# Side-chain swaps in a minibinder against HycI

The target was the hydrogenase maturation peptidase HycI from Halococcoides cellulosivorans.

Target sequence: MGGPRSAGVSDIVPSARPLVVLGVGSGQGDDRAGVALVDRLEAMDPPDVTAIAGGVAPENYTGPIREADPRAILVVDAVESGADPGAIGAFGIDDLRMGSISTHSAPPTMLVDFLEGTTDATVSLVGIQPATLDGATLSVPVARAVEALATTIASPREGV

Starting binder sequence: RRERRRELIEELLEYAKEIGEAAEKEGLDFGEAYEKLSDEVKERIKEIFKELGFDPEDGIKELIKEIEPEDAEAILKVYGAMNRHEYRRNR

Here is the predicted structure of the unmutated complex.
């Protein structure tokens, strides 16, 4: 009825290509959300999208990111924001610096600064609200969020 | 003063090369290889960042203006490994 809780997923995901999707997070519970997105995108193999599993040390992958020569870089992580589990939201680097959001495996602010300073890409941060950080599998709402993001990334809408 | 800063950066780059080579040789990731450094070397790396005045907020922005991106990238990896080591040690 009202607008989407986090604005529609298509409004959050960049349409520019080449796109790098960098998944951040551990392998535990919903903290795996970013890496799970990468796994899904690798399976879908959409054109002009490079998915990179950065795990807990995403700075180790700056070489491959820069080699992709992207116009956009989308960093995806589990972000504790007080929303309902599975909620997808866009966040700025200043939200991390000011502590207005909390992430379990947030990319370091230095990584974002490096990528913005050494590529022509715009870097975007997207968070998925976790339900649980324990266990071997994603919770249902987070798995849905991952699928929604993957589907949107694979089928971009041309903007103006 | 610029000569001193350059010497410190070169020392970090030599450590980054050493860590990367050890990681490849032993089948480790960069952070695991960092952890195998002696305590003396880890402390030296920490002191170099301190002497450089390396600020997480501005340090990398300044480096990418001064040195090749690949070298700044290497320093970022050393800083990341050091920072995770120090966080874990203080918990």
């Amino acid at each position: 009825m009202g607008g989407p809780r986090s604005a529609g997923v298509s409004d959050i995901v960049p349409s520019a290509r080449p796109l790098v999707v960098l998944g951040v997070g551990s392998g535990q519970g919903d903290d795996r959300a970013g890496v799970a997105l990468v796994d899904r995108l690798e399976a879908m193999d959409p054109p002009d999208v490079t998915a990179i599993a950065g795990g807990v040390a995403p700075e180790n992958y700056t070489g491959p990111i820069r080699e992709a020569d992207p116009r956009a870089i989308l960093v995806v992580d589990a972000v504790e924001s007080g929303a309902d589990p599975g909620a997808i939201g866009a966040f700025g680097i200043d939200d991390l610096r000011m502590g207005s959001i909390s992430t379990h495996s947030a990319p370091p602010t230095m990584l974002v600064d490096f990528l913005e300073g050494t590529t022509d890409a715009t870097v975007s941060l997207v968070g998925i609200q976790p339900a649980t950080l324990d266990g071997a599998t994603l919770s249902v709402p987070v798995a849905r969020a991952v699928e929604a993001l993957a589907t949107t990334i694979a089928s971009p809408r041309e903007g103006v | 003063r610029r000569e001193r800063r350059r010497e410190l950066i070169e020392e970090l780059l030599e450590y980054a090369k050493e860590i990367g080579e050890a990681a490849e040789k032993e089948g480790l990731d960069f952070g695991e290889a960092y952890e195998k450094l002696s305590d003396e070397v880890k402390e030296r790396i920490k002191e170099i960042f301190k002497e450089l005045g390396f600020d997480p907020e501005d340090g990398i922005k300044e480096l990418i203006k001064e040195i090749e991106p690949e070298d700044a990238e290497a320093i970022l990896k050393v800083y990341g490994a050091m920072n995770r080591h120090e966080y874990r040690r203080n918990r």

All structures and outcomes below are computed predictions, unverified by measurement.

## Round 1

The starting binder, the first reference, was altered by p.Phe54Ser, p.Glu57Leu and p.Arg84Met. Its predicted grip was greatly loosened. Binder Phe54 had rested against target Met110, while binder Glu57 and Arg84 had formed salt bridges with target Arg97 and Glu59, respectively. The variant could not be placed reliably, perhaps because a hydrophobic contact and both charge pairs were removed together.

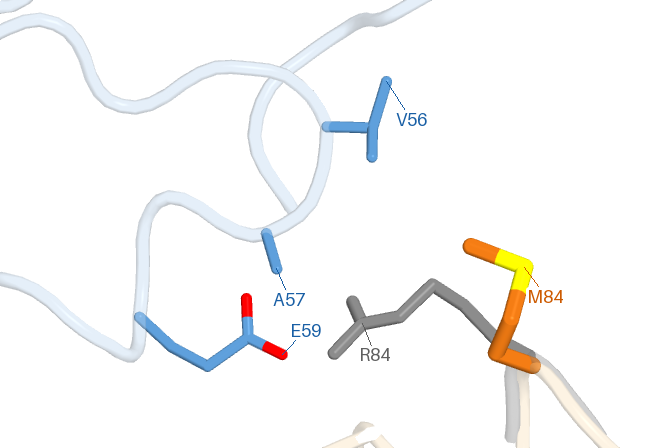
Binder p.Arg84Met, overlaid on the earlier pose, with the old side chain gray, the new one orange, and target Val56, Ala57 and Glu59 blue. Only one of the repeated predictions is pictured each time, with dashes for its possible hydrogen bonds; the description keeps to bonds found in a majority of the models.

## Round 2

The swaps p.Glu73Pro and p.Leu76Val were predicted to give a far poorer binder than the reference. Binder Glu73 had hydrogen-bonded to target Thr62 and the Gly63 backbone, and binder Leu76 had nestled among target Glu59, Met110, Leu111 and Phe114. No dependable binding mode emerged. Proline may have distorted binder helix 5, and valine may have underfilled the hydrophobic patch.

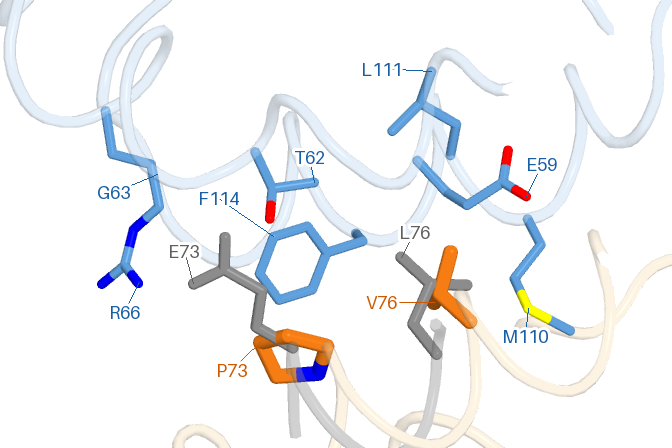
Binder p.Leu76Val and p.Glu73Pro with target Thr62, Met110, Leu111 and Phe114.

## Round 3

The computed verdict on p.Pro69Glu and p.Glu73Asn in the binder was much worse binding. Binder Pro69 had only grazed target Arg66, Phe114 and Thr118. The variant's placement was uncertain, but the shorter Asn73 might have failed to reach target Thr62.

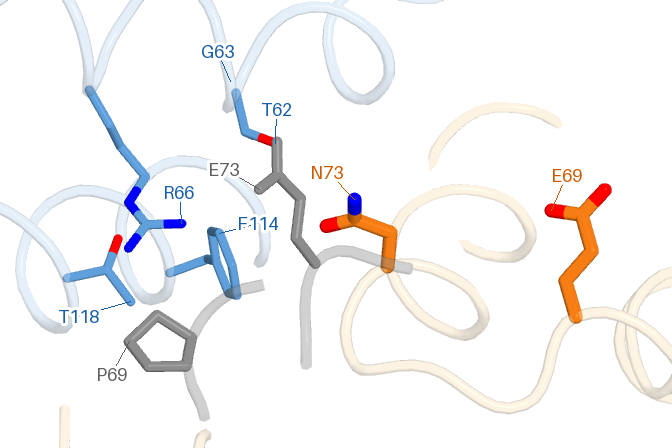
Binder p.Glu73Asn and p.Pro69Glu with target Thr62, Arg66, Phe114 and Thr118.

## Round 4

The binder received p.Ile60Met, p.Glu70Lys and p.Lys77Met, and its modelled grip tightened. In helix 4, binder Met60 kept the contacts with target Met110, Asp113 and Phe114. In helix 5, binder Met77 stayed against target Glu59 and Asn60, while binder Lys70 found no lasting partner. Binder Ala72 now met target Phe114, and binder Pro56 eased away from target Met110.

Flexible, nonpolar methionines may have fitted these surfaces better, although no swap was isolated. This design became the reference.

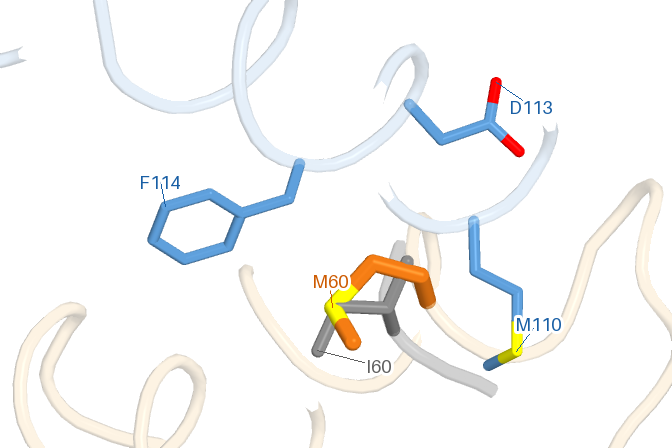
Binder p.Ile60Met with target Met110, Asp113 and Phe114.

## Round 5

With p.Phe30Gly and p.Glu73Asp, the binder was expected to be far poorer than the reference. Binder Phe30 had merely brushed target Asn60, whereas binder Glu73 had bonded to target Thr62 and, in this reference, paired with target Arg66. The complex could not be modelled confidently. Aspartate kept the charge but may have lacked the reach, and glycine may have destabilized binder helix 2.

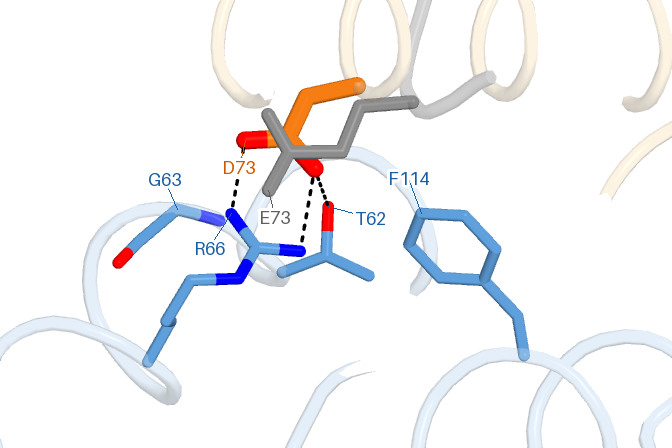
Binder p.Glu73Asp with target Thr62, Gly63, Arg66 and Phe114.

## Round 6

For p.Lys61His and p.Gly80Lys in the binder, predicted binding worsened sharply. Binder Lys61 had leaned on target Asp113, and binder Gly80 had lain just within reach of target Glu59. No reliable arrangement was found, possibly because lysine needed room that the glycine site did not offer.

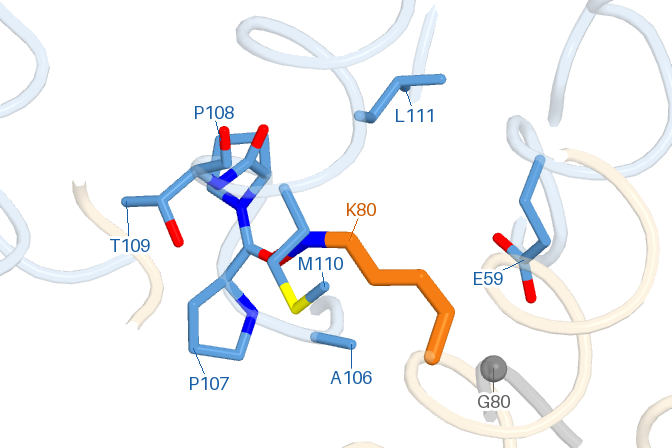
Binder p.Gly80Lys with target Glu59 and Ala106 through Leu111.

## Round 7

The binder was changed by p.Leu76Trp and p.Asn83Ile, and its computed hold became much looser. Binder Leu76 had occupied the patch around target Met110, Leu111 and Phe114, and binder Asn83 had touched target Pro107. The variant had no trustworthy placement. Tryptophan may have been too bulky for the leucine's space.

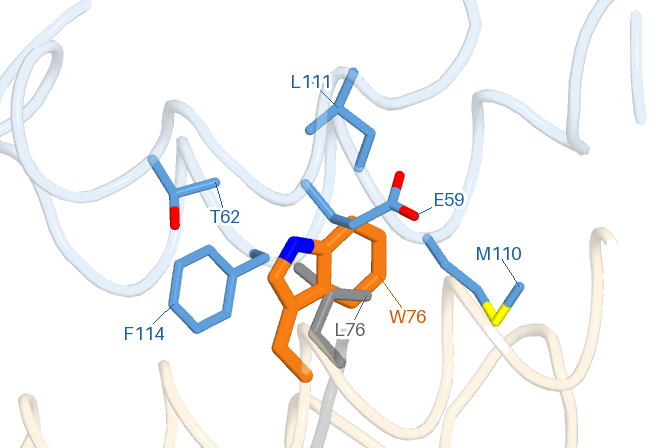
Binder p.Leu76Trp with target Glu59, Met110, Leu111 and Phe114.

## Round 8

The swaps p.Ile64Leu and p.Arg84Ile gave a binder predicted to be poorer than the reference. Binder Leu64 kept target Phe114 but traded Gly117 for Thr118. Binder Ile84 touched target Val56 and Ala57 but lacked arginine's hydrogen bond to the Val56 backbone and its salt bridge with Glu59.

Binder Glu57 and Met77 also lost packing. Together these losses apparently outweighed the gains, which included a salt bridge from binder Asp58 to target Arg97.

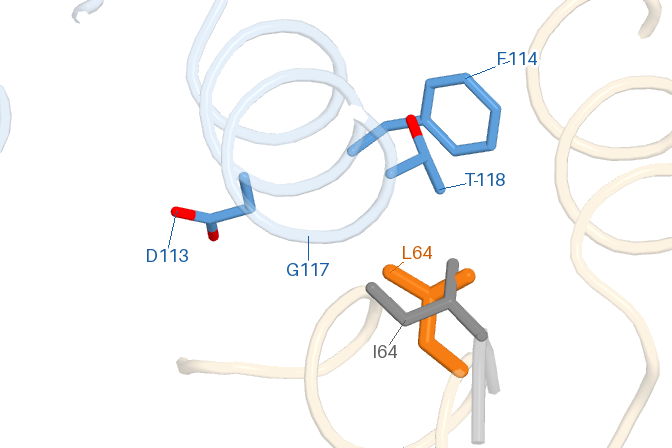
Binder p.Ile64Leu with target Phe114, Gly117 and Thr118.

## Round 9

The modelled verdict on p.Tyr79Met and p.Asn83Tyr in the binder was worse binding. Binder Met79 still met target Met110, but binder Tyr83 did not keep the contact with target Pro107, and binder Glu57 slipped off target Arg97. Reduced packing around the hydrophobic patch may explain the decline.

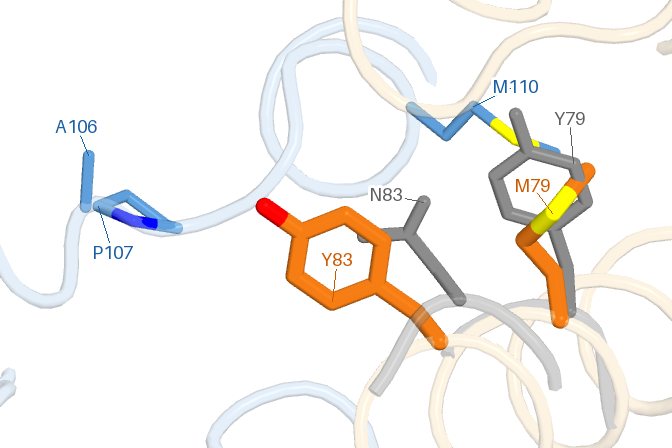
Binder p.Tyr79Met and p.Asn83Tyr with target Ala106, Pro107 and Met110.

## Round 10

The binder was altered by p.Glu57Arg, p.Ile64Val and p.Arg84Gln, which loosened its predicted grip. Binder Val64 retained target Phe114 and Gly117 and added Thr118. However, binder Arg57 put a positive charge against target Arg97, and binder Gln84 touched target Val56 without the former hydrogen bond or the bridge to target Glu59. Binder Met77 also left that glutamate. Poorer charge matching was a plausible cause.

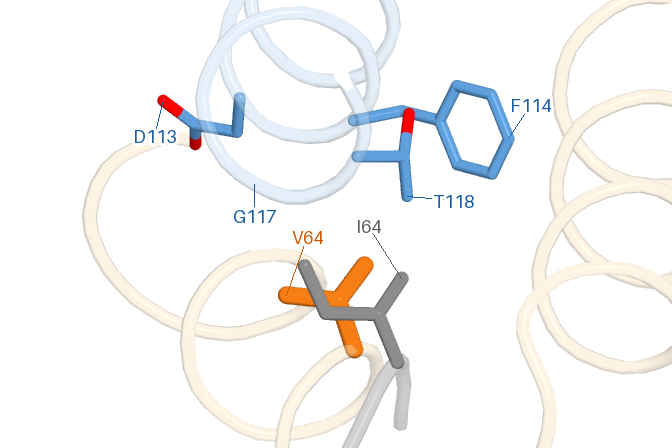
Binder p.Ile64Val with target Phe114, Gly117 and Thr118.

## Round 11

Carrying p.Glu73Tyr and p.Met77Glu, the binder was expected to be much poorer than the reference. Its position on the target was unresolved. Binder Tyr73 could not have kept the salt bridge with target Arg66, and binder Glu77 may have been repelled by target Glu59, where methionine had rested.

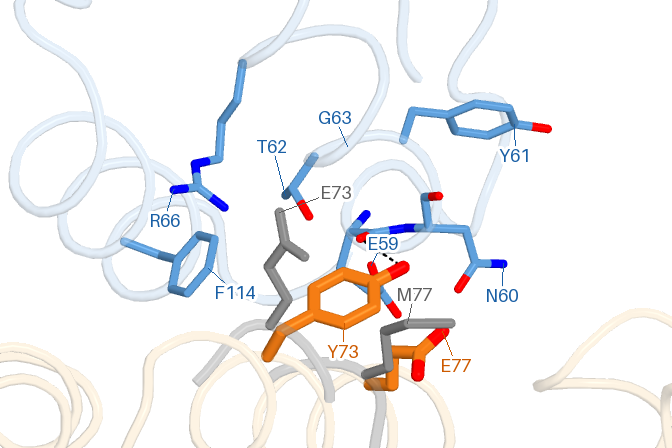
Binder p.Glu73Tyr and p.Met77Glu with target Glu59, Asn60, Thr62 and Arg66.

## Round 12

For p.Met60Asn and p.Glu73Gln in the binder, computed binding worsened greatly. Binder Asn60 lost target Met110 and Phe114 and scarcely reached Asp113, while binder Ile64 moved from target Gly117 to Asp113. Binder Gln73 kept target Thr62 and Phe114 but not the bridge to Arg66. The short, polar asparagine probably left hydrophobic surface uncovered.

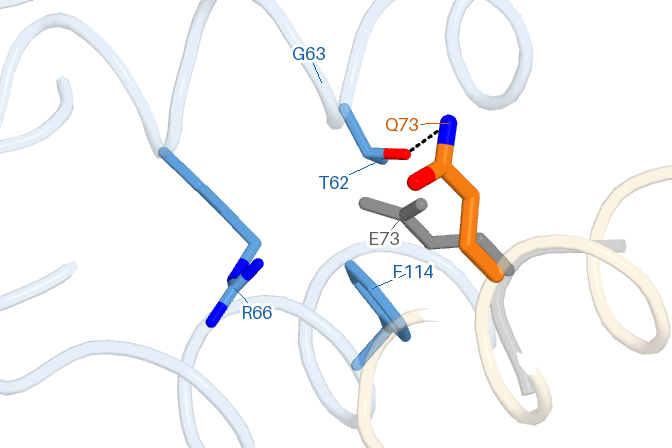
Binder p.Glu73Gln with target Thr62, Gly63, Arg66 and Phe114.

## Round 13

The binder received p.Pro56Glu and p.Glu73Gln, and its predicted hold tightened. Binder loop residue 56 stayed peripheral, now skimming only target Met110. Binder Gln73 again kept the hydrogen bond to target Thr62 and the contact with Phe114 while giving up the salt bridge.

These contacts did not explain the gain, but the result pointed to p.Met60Asn as the main liability in round 12. Both swaps entered the reference.

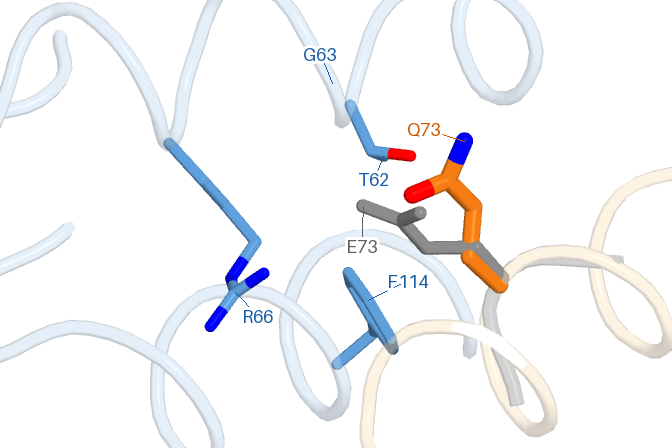
Binder p.Glu73Gln beside target Thr62, Gly63, Arg66 and Phe114.

## Round 14

The swaps p.Phe54Met, p.Lys61Ser and p.Pro69Met yielded a binder modelled as poorer than the reference. Binder Met54 kept target Met110, and binder Met69 extended from target Thr118 to Arg66 and Phe114. Binder Ser61, however, nearly lost target Asp113, and binder Glu57 approached the like-charged target Asp94. The added packing seemingly failed to compensate.

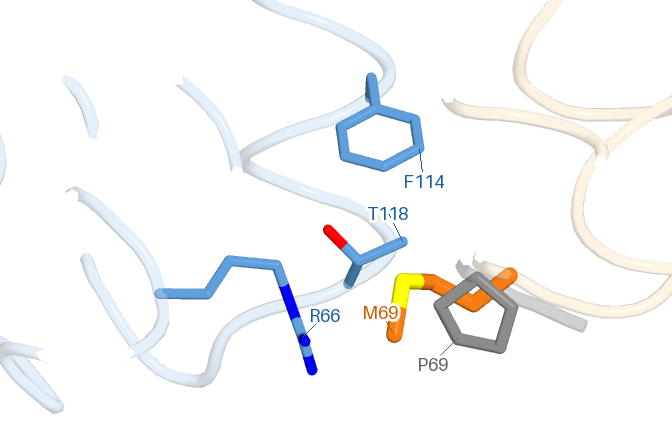
Binder p.Pro69Met with target Arg66, Phe114 and Thr118.

## Round 15

The computed verdict on p.Gly59Ala and p.Lys70Asp in the binder was improved binding. Neither position had previously held a stable contact. Binder Ala59 now lay against target Met110, and binder Asp70 formed a salt bridge with target Arg66, which also gained a hydrogen bond with binder Gln73.

The added methyl group and the complementary charge may both have helped, despite binder Glu57 nearing target Asp94. This variant became the reference.

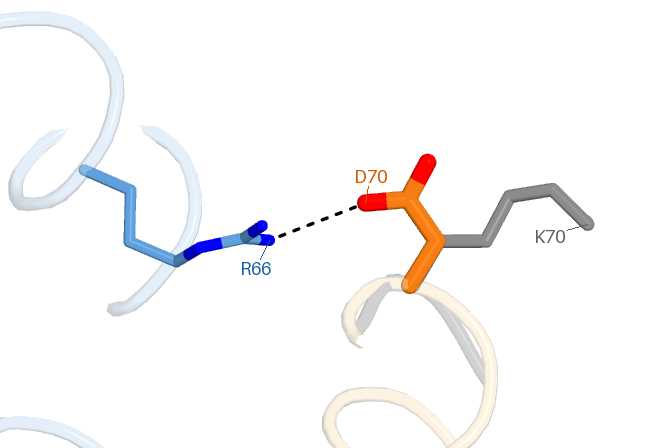
Binder p.Lys70Asp with target Arg66.

## Round 16

The binder was changed by p.Gln73Tyr, p.Arg84Ala and p.Tyr87Thr. Its modelled grip was greatly loosened. Binder Tyr73 exchanged hydrogen bonds with target Thr62 and Arg66 for bonding to the target Glu59 backbone. Binder Ala84 kept none of arginine's contacts, and binder residue 87 remained uninvolved. Binder Ile64 and Met77 lost target Phe114 and Asn60, respectively. The disrupted polar contacts probably contributed.

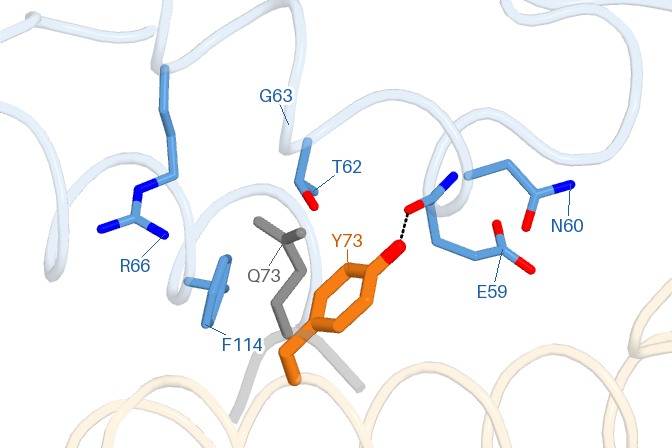
Binder p.Gln73Tyr with target Glu59, Thr62, Arg66 and Phe114.

## Round 17

With p.Met60Tyr, p.Lys61Tyr and p.Leu76Arg, the binder was predicted to be far poorer than the reference. Binder Met60 and Leu76 had both covered target Met110 and Phe114, with binder Lys61 alongside on target Asp113. No convincing complex emerged. Arginine would have brought charge into the hydrophobic patch, and the tyrosines may have crowded it.

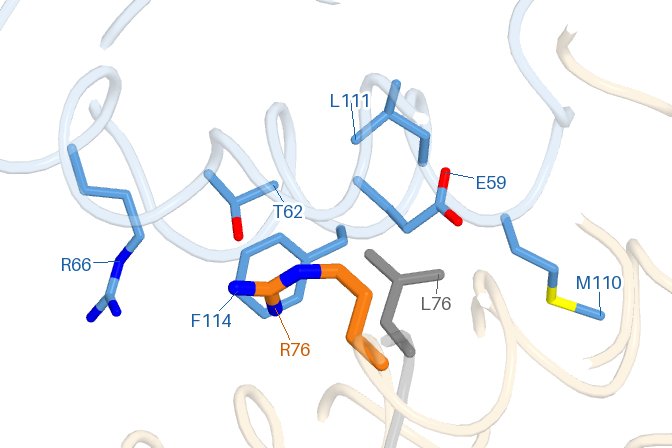
Binder p.Leu76Arg, overlaid on the earlier pose, with target Glu59, Met110, Leu111 and Phe114.

## Round 18

For p.Glu56Pro, p.Met60Ile and p.Gln73Glu, all returns to the binder's starting residues, predicted binding worsened sharply. Binder Pro56 regained target Met110, binder Ile60 kept methionine's partners, and binder Glu73 bonded to target Thr62, Gly63 and Arg66.

These local contacts did not explain the drop. The binder did shift, however, losing the salt bridge from its Glu57 to target Arg97 and the hydrogen bond from its Arg84 to target Val56.

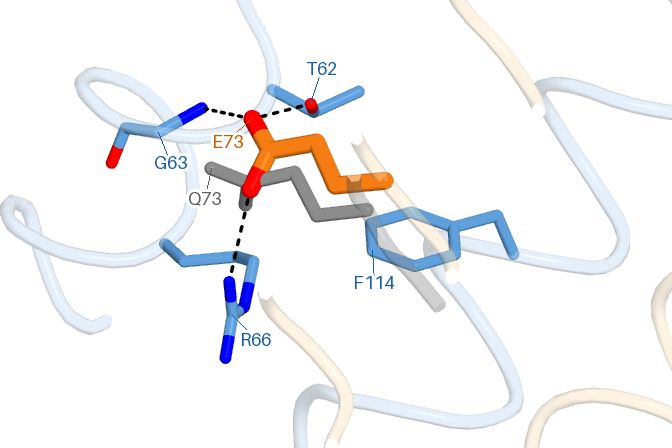
Binder p.Gln73Glu with target Thr62, Gly63, Arg66 and Phe114.

## Final design and target preferences

The round 15 design was the best overall and was predicted to bind far better than the start. It carried p.Pro56Glu, p.Gly59Ala, p.Ile60Met, p.Glu70Asp, p.Glu73Gln and p.Lys77Met.

Final binder sequence: RRERRRELIEELLEYAKEIGEAAEKEGLDFGEAYEKLSDEVKERIKEIFKELGFDEEDAMKELIKEIEPDDAQAILMVYGAMNRHEYRRNR

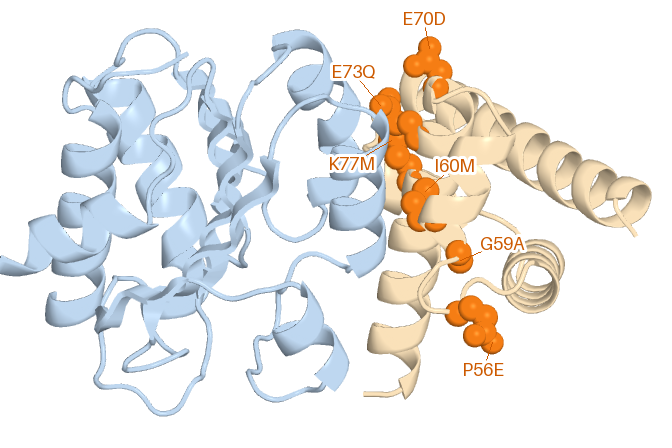
The final complex, with the target pale blue, the binder pale orange and side chains differing from the start as orange spheres.

The predictions favored nonpolar cover for target Met110, Leu111 and Phe114. Binder Met60 and Leu76 were central to it, supported by Ile64, Tyr79 and the small Ala59 and Ala72. Nearby, binder Met77 rested on target Asn60 and binder Lys61 on target Asp113.

Around that patch, they favored matched polar partners: binder Gln73 for target Thr62 and Arg66, binder Asp70 for target Arg66, binder Glu57 for target Arg97, and binder Arg84 for target Glu59 and the Val56 backbone.

Because swaps always came in groups, single-position preferences remained inferences. Within that limit, the predictions favored binders that avoided resizing or charging Leu76, a short polar residue at 60, a short, aromatic or proline residue at 73, an acid at 77, bulk at 80, and loss of the arginine at 84.